# Side-chain replacements in a minibinder against a bacterial tetratricopeptide repeat protein

A tryptophan flanked by arginines marks the binding site on the target, a bacterial tetratricopeptide repeat protein. All complex structures and binding effects described here are predicted, not measured.

Target sequence: MYLKLGDIASAEKTFKQALLANRDSYISMLELAEIFYLQQQIPAATQMYEQYVRTVGQKNQGARALWIGLRVARANADKMGMQVLVNQLRALFPESP

Starting 94-residue minibinder: SSMSKSEAIRKARKLFRQLLRVIMIGDESVLKKFEKKLKDFLSEDPKIKKAYEKASKEVKKQFKAVGKSSSEEDEIDDLFEVLQRLLEKVAASS

Predicted structure:
């Protein structure tokens, strides 16, 4: 689910409302993390991604979630966090099917 | 001519793993080498090239709308975003 240009502010409102209505909406947490990253609000993106991980579990992340996490870790210069996420992504995309 | 779905998935996974190495190293020479490999891959399949070009246009517009500047780190971030969209498309087709 990718954001359309010009819809970022509307998408942010929508996901914030969804999270207020259901505090365990991990879909909203992940989408907000990406939105905050794209807006260069790295502390907010980090907080939201960490909340997402606490909600779904570190090992229960799909490829998109890991990718968002990797971008956030890179923005924070978090080399150890990057390595963990890279290892998880490599496991999801093995060299041979 | 186009690649089979199985071959496209395999090659996209190989590129994805190479991008992970580029991200970890963050070196301009490694990025340029990756970009050549990416260009070679895209030349093998017009459908994939078209999908990549569409994603690249959308990413550029999205980053411009949020005021992100252009730099070498921005190039890696652009590739990151574009390939994320491409890999999700390839993975979902399995």
């Amino acid at each position: 689910m990718y954001l359309k240009l010009g819809d970022i502010a509307s998408a942010e409102k929508t996901f914030k409302q969804a999270l207020l209505a259901n505090r365990d909406s991990y879909i909203s947490m992940l989408e907000l993390a990406e939105i905050f990253y794209l807006q260069q609000q790295i502390p907010a993106a980090t907080q939201m991604y960490e909340q997402y991980v606490r909600t779904v579990g570190q090992k229960n992340q799909g490829a998109r979630a890991l990718w968002i996490g990797l971008r956030v870790a890179r923005a924070n210069a978090d080399k150890m966090g990057m390595q963990v996420l890279v290892n998880q992504l490599r496991a999801l995309f093995p060299e041979s099917p | 001519s186009s690649m089979s779905k199985s071959e496209a998935i395999r090659k996209a996974r190989k590129l994805f793993r190479q991008l992970l190495r580029v991200i970890m190293i963050g070196d301009e020479s490694v990025l340029k080498k990756f970009e050549k490999k990416l260009k070679d891959f895209l030349s093998e399949d017009p459908k994939i090239k078209k999908a990549y070009e569409k994603a690249s246009k959308e990413v550029k517009k999205q980053f411009k709308a949020v005021g992100k500047s252009s730099s070498e780190e921005d190039e890696i971030d652009d590739l990151f975003e574009v390939l994320q969209r491409l890999l999700e498309k390839v993975a979902a087709s399995s």

Binder helix 1 lies along target V86, L89 and F93, helix 3 meets target L38, and helix 4 covers the tryptophan, W67, and nearby R71. Each mutant is made from, and compared with, the template, meaning the best design so far.

## R13M/E58Y/R85E

Binder R13 rests on target F93 and R85 on target Y2, while E58 has no steady partner. The mutant ranks far lower. It cannot be placed reliably on the target, so the cause is unresolved.

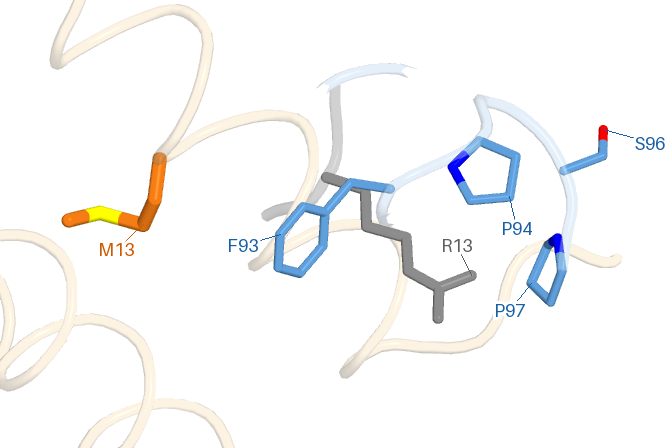
R13M overlaid on the template pose near target F93 and P94, with the old side chain gray, the new one orange and target residues blue. These views use one predicted model apiece and draw its polar contacts as dashes; the text goes by what most predictions agree on, which may be fewer bonds.

## R17H/I23V/Q62K

Binder R17 pairs with target E95 but sits near the like-charged R90; binder I23 and Q62 only graze the target. The predicted effect is positive, and the mutant becomes the template. H17 hydrogen-bonds to target R90, E95 and the F93 backbone, V23 meets target L70, and K62 pairs with target E34. Relieved repulsion and the added contacts may all contribute.

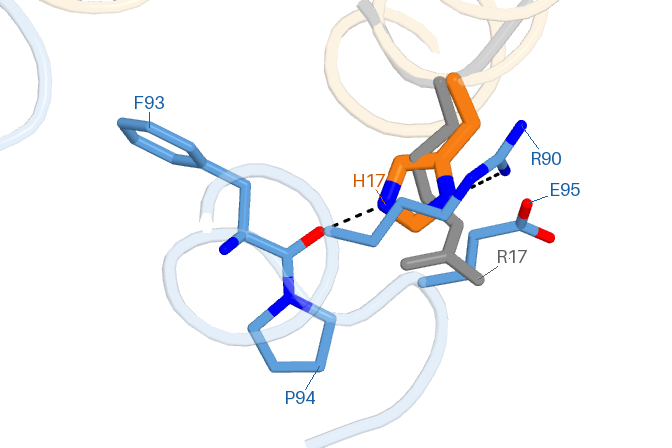
R17H beside target R90, F93 and E95.

## K61I/K68Q/L87I

Binder K61 touches target L5, K68 lies near target R71, and L87 contacts target F93. A predicted loss follows. I87 still reaches F93, but I61 and Q68 lack steady partners, so losing the L5 contact is one possible cost.

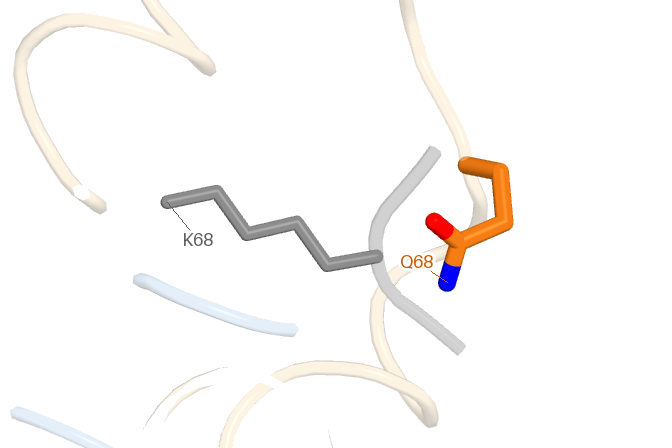
K68Q, with the template overlaid on the mutant pose and no target residue close enough to draw.

## F16L/L20Y/E81K

Binder F16 and L20 cover target V86, L89 and F93, while E81 forms a salt bridge with target R71. The predicted loss is large, and no dependable pose emerges. Tyrosine may crowd the hydrophobic patch, and lysine may repel R71.

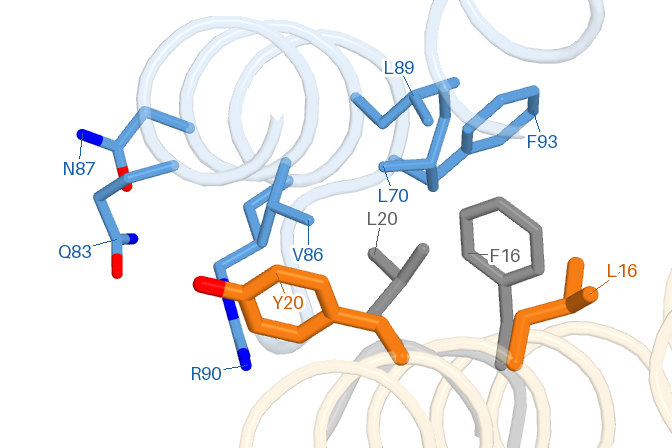
L20Y and F16L overlaid on the template pose near target V86, L89 and F93.

## K61E/F80A

Binder K61 contacts target L5, and F80 leans on target W67. The ranking is essentially unchanged, and the template stays. E61 has no steady partner, but binder A80 and V23 both touch W67, perhaps compensating for the missing ring.

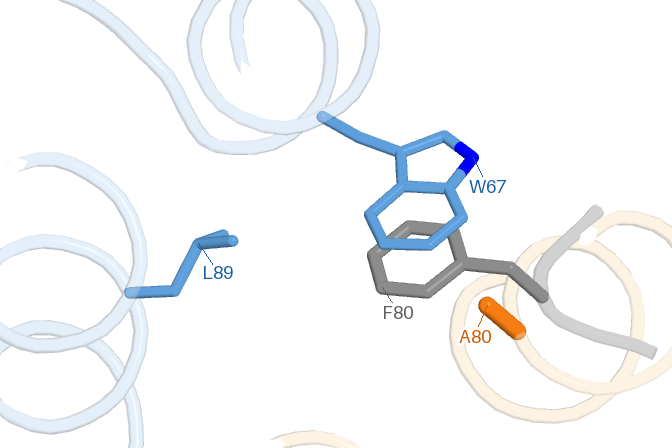
F80A beside target W67 and L89.

## H17A/K61W/K68H

Binder H17 hydrogen-bonds to target R90, F93 and E95; the two lysines lie by target L5 and R71, respectively. The predicted effect is strongly negative. W61 gains contacts with target Y2, L3 and K4, and H68 with target L38 and Q40, but A17 merely touches E95. Losing the histidine's hydrogen bonds plausibly outweighs these additions.

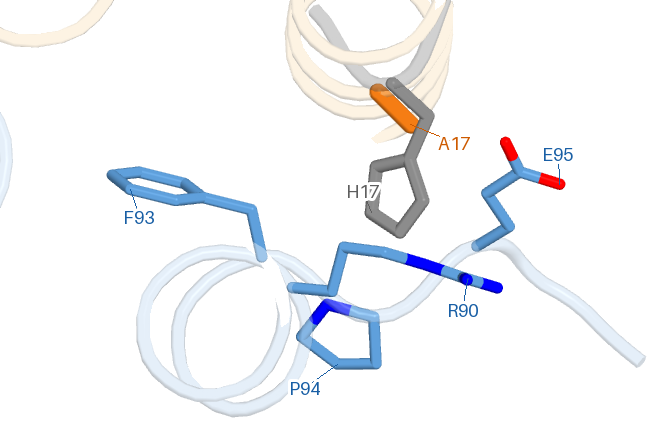
H17A beside target R90, F93 and E95.

## F16W/F63Q

Binder F16 sits against target L89 and F93, and F63 against target L38. This mutant ranks lower. W16 adds a hydrogen bond to the L89 backbone, but Q63 disengages and binder H17 loses its bonds to target R90 and E95. Either a larger ring disturbing helix 1 or the lost hydrophobic contact could be responsible.

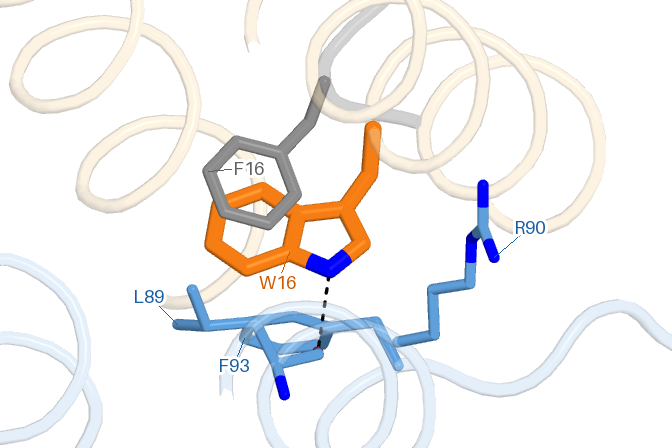
F16W beside target L89, R90 and F93.

## Q18E/E73I/A91E

Binder E73 brushes target R74, while Q18 and A91 make no steady contact. The result is a predicted gain, and all three replacements are kept. The new side chains hardly engage the target, although binder D74 now forms a salt bridge with target R74. The benefit may be indirect.

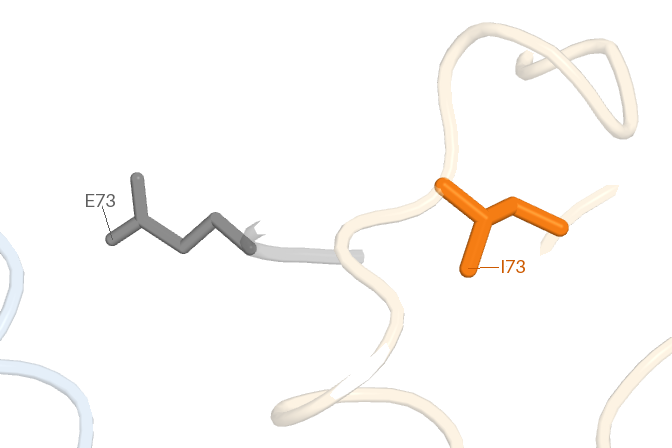
E73I, with the template overlaid on the mutant pose and no target residue within drawing range.

## R10Y/D74Y

Binder R10 skims target E95, and D74 pairs with target R74. The predicted effect is negative. Y10 remains peripheral and Y74 finds no partner, making the lost salt bridge the likeliest cause.

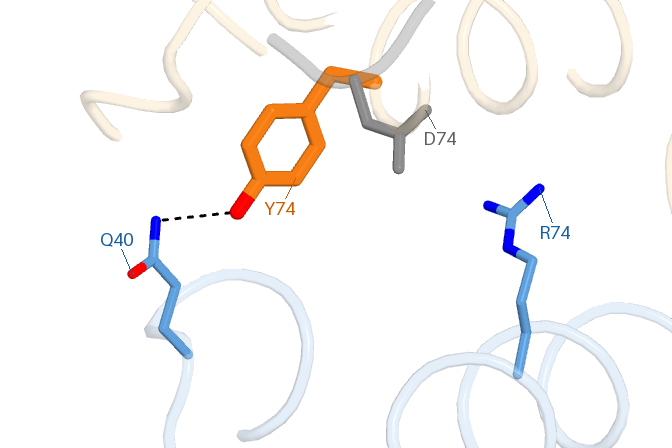
D74Y near target Q40 and R74.

## L20I/V23A/Q84I

Binder L20 contacts target V86 and L89, V23 contacts target L70, and Q84 grazes target R64 and W67. A large predicted loss results. I84 settles on W67, but I20 trades L89 for target R90 and A23 no longer reaches L70. Poorer hydrophobic fit along helix 1 is a plausible reason.

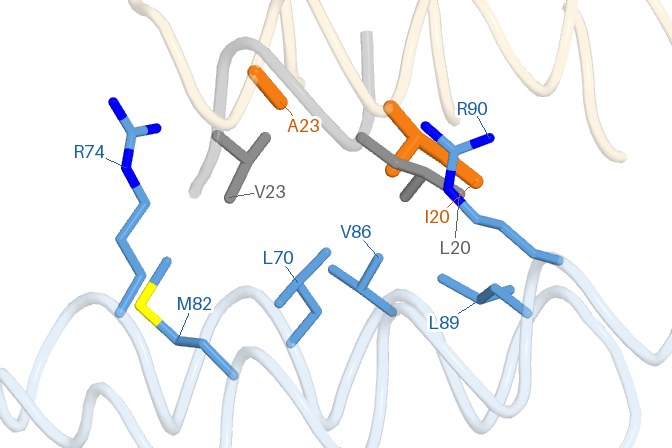
L20I and V23A near target L70, V86, L89 and R90.

## F16Y/R21D/K61D

Binder F16 covers target L89 and F93, R21 just reaches target R90, and K61 now has no steady partner. The mutant ranks about level and is not adopted. Y16 preserves the ring contacts and D21 forms a salt bridge with R90; the contacts do not explain why no gain follows.

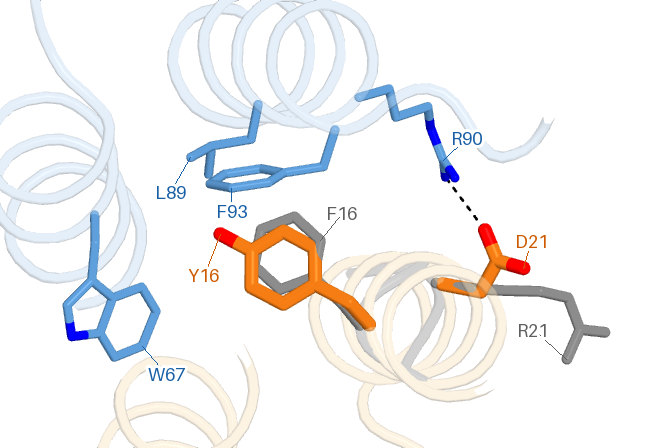
F16Y and R21D near target L89, R90 and F93.

## R13V/Q84Y/E91I

Binder R13 lies on target F93 and P94, hydrogen-bonding to the latter's backbone; binder Q84 and E91 make only glancing contacts. The predicted effect is neutral, leaving the template in place. V13 and I91 touch F93 and Y84 reaches target A63, so new packing may balance lost hydrogen bonds.

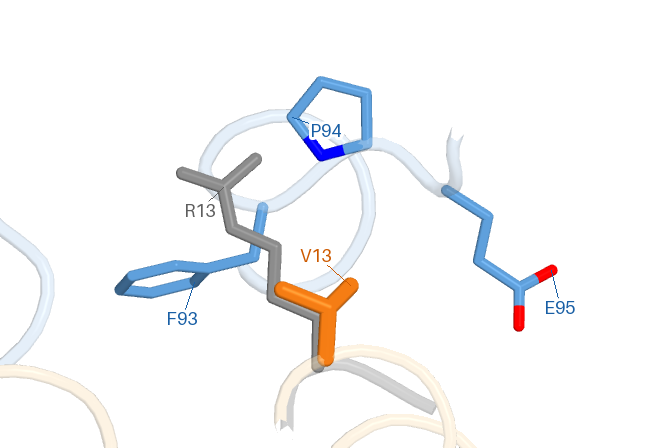
R13V beside target F93, P94 and E95.

## M24V/F80A/E81D

Binder M24 spans target M82, Q83 and V86, F80 contacts target W67, and E81 pairs with target R71. The combination ranks lower. A80 and D81 keep those partners, whereas V24 retains only a backbone hydrogen bond to target K79. Valine is probably too short for this patch.

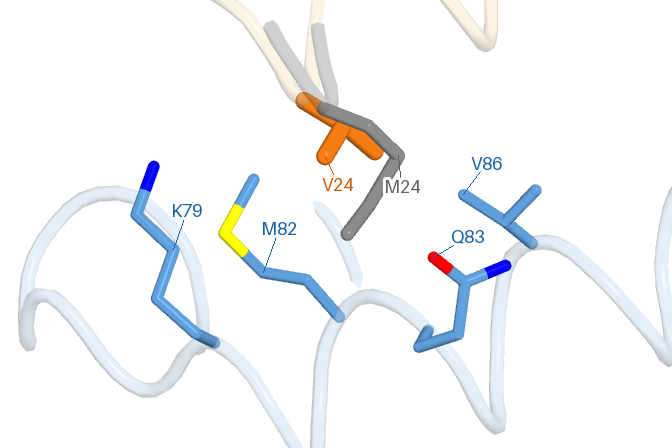
M24V near target K79, M82, Q83 and V86.

## F63I/R85E/L87V

Binder F63 lightly touches target L38, R85 has no steady contact, and L87 rests on target F93. The predicted effect is strongly negative. None of the new residues engages the target, and polar links to target E34, K79 and E95 disappear. Lost F93 packing may contribute; R85E also accompanied an earlier large loss, though it is never tested alone.

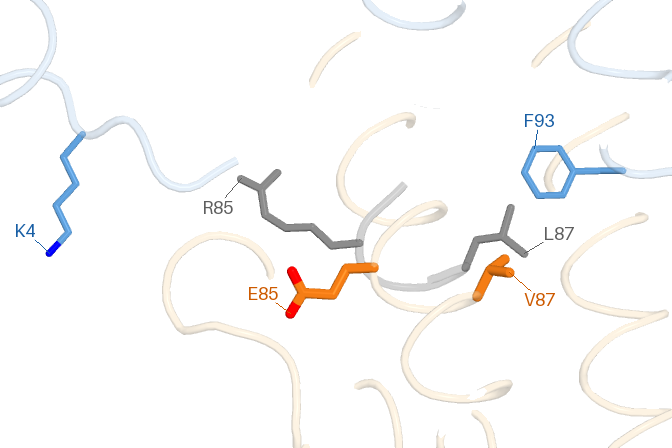
L87V and R85E with target K4 and F93.

## G26I/K61D

Neither binder G26, in a loop, nor K61 holds a steady contact. The pair gives a predicted loss. The new residues only brush the target, and binder M24 loses its backbone bond to target K79. The loop may need glycine's flexibility.

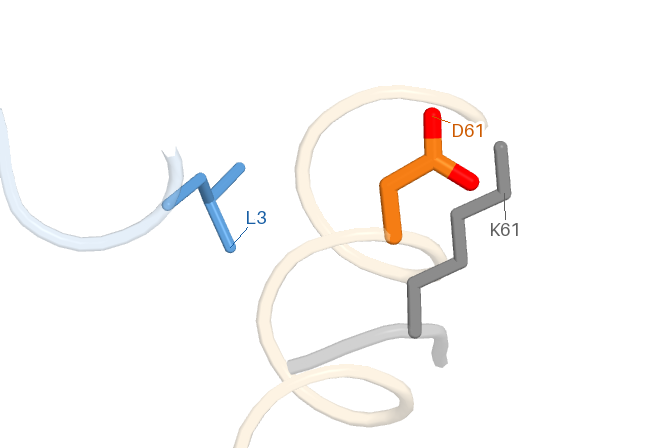
K61D near target L3.

## K62Y/V66A

Binder K62 pairs with target E34 but lies near the positive R71; binder V66 touches target I8 and L38. The mutant ranks higher and becomes the template. Y62 lies against target L3, E34 and L38 and hydrogen-bonds to target E34, R64 and R71. A66 keeps L38, and binder E81 gains bonds to target R64 and W67. A neutral hydroxyl that both donates and accepts likely suits this mixed-charge cluster, and alanine may make room.

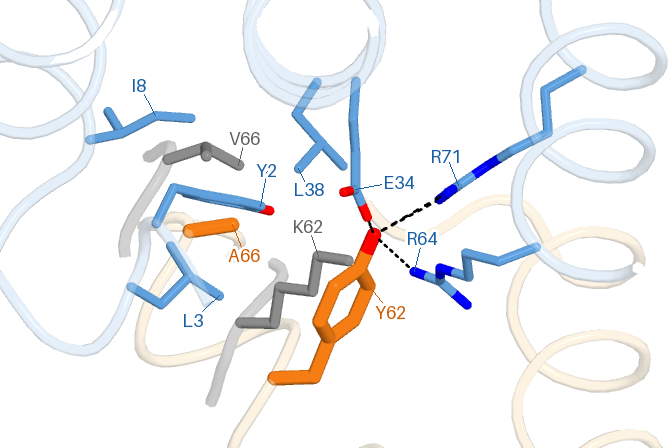
K62Y and V66A among target E34, L38, R64 and R71.

## R21D/F34L/F80A

Binder R21 grazes target R90, F34 in helix 2 has no steady target contact, and F80 lies on target W67. The predicted effect is positive, and the replacements are retained. D21 forms a salt bridge with R90, L34 stays off the interface, and binder Q84 joins A80 on W67. Charge complementarity may help, but R21D and F80A each appeared earlier in mutants without a gain, so neither earns sole credit.

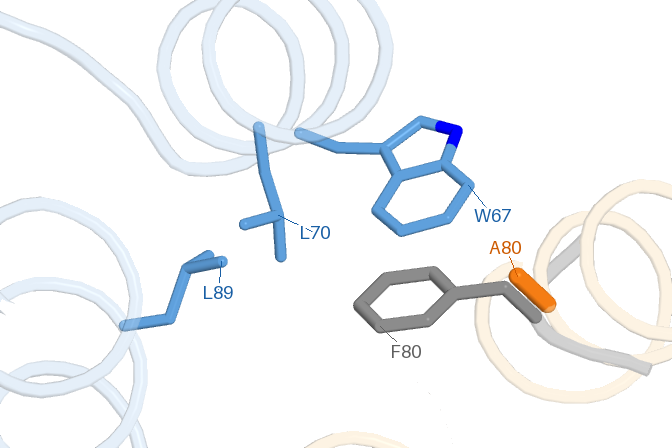
F80A with target W67, L70 and L89.

## R17H/Q18E/R21D/I23V/F34L/Q62Y/V66A/E73I/F80A/A91E

The best design overall carries these replacements, ranks far higher than the start and has a confidently predicted interface.

Final sequence: SSMSKSEAIRKARKLFHELLDVVMIGDESVLKKLEKKLKDFLSEDPKIKKAYEKASKEVKKYFKAAGKSSSEIDEIDDLAEVLQRLLEKVEASS

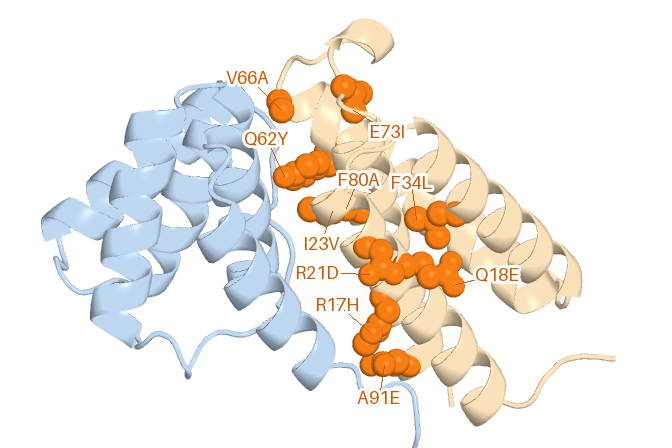
The final complex, with the target pale blue, the binder pale orange and side chains that differ from the start as orange spheres.

## What the target wants from a binder

On binder helix 1, the predictions favor closely fitted hydrophobic residues: F16, L20, V23 and the long M24, covering target L70, M82, V86, L89 and F93, with support from binder L87 on helix 4. Against target W67, alanine suffices at binder position 80.

Around this patch they favor versatile hydrogen bonders amid mixed charges, with H17 between target R90 and E95, and Y62 among target E34, R64 and R71. Acidic binder residues complement the target's arginines: D21 for R90, D74 for R74, and E81 for R64 and R71.

Although the replacements are never isolated, the predictions argue against alanine at binder positions 17 or 23, reshaping L20, shortening M24 or L87, leucine or tryptophan at 16, replacing G26, F63 or D74, and reversing the charge at 81 or 85.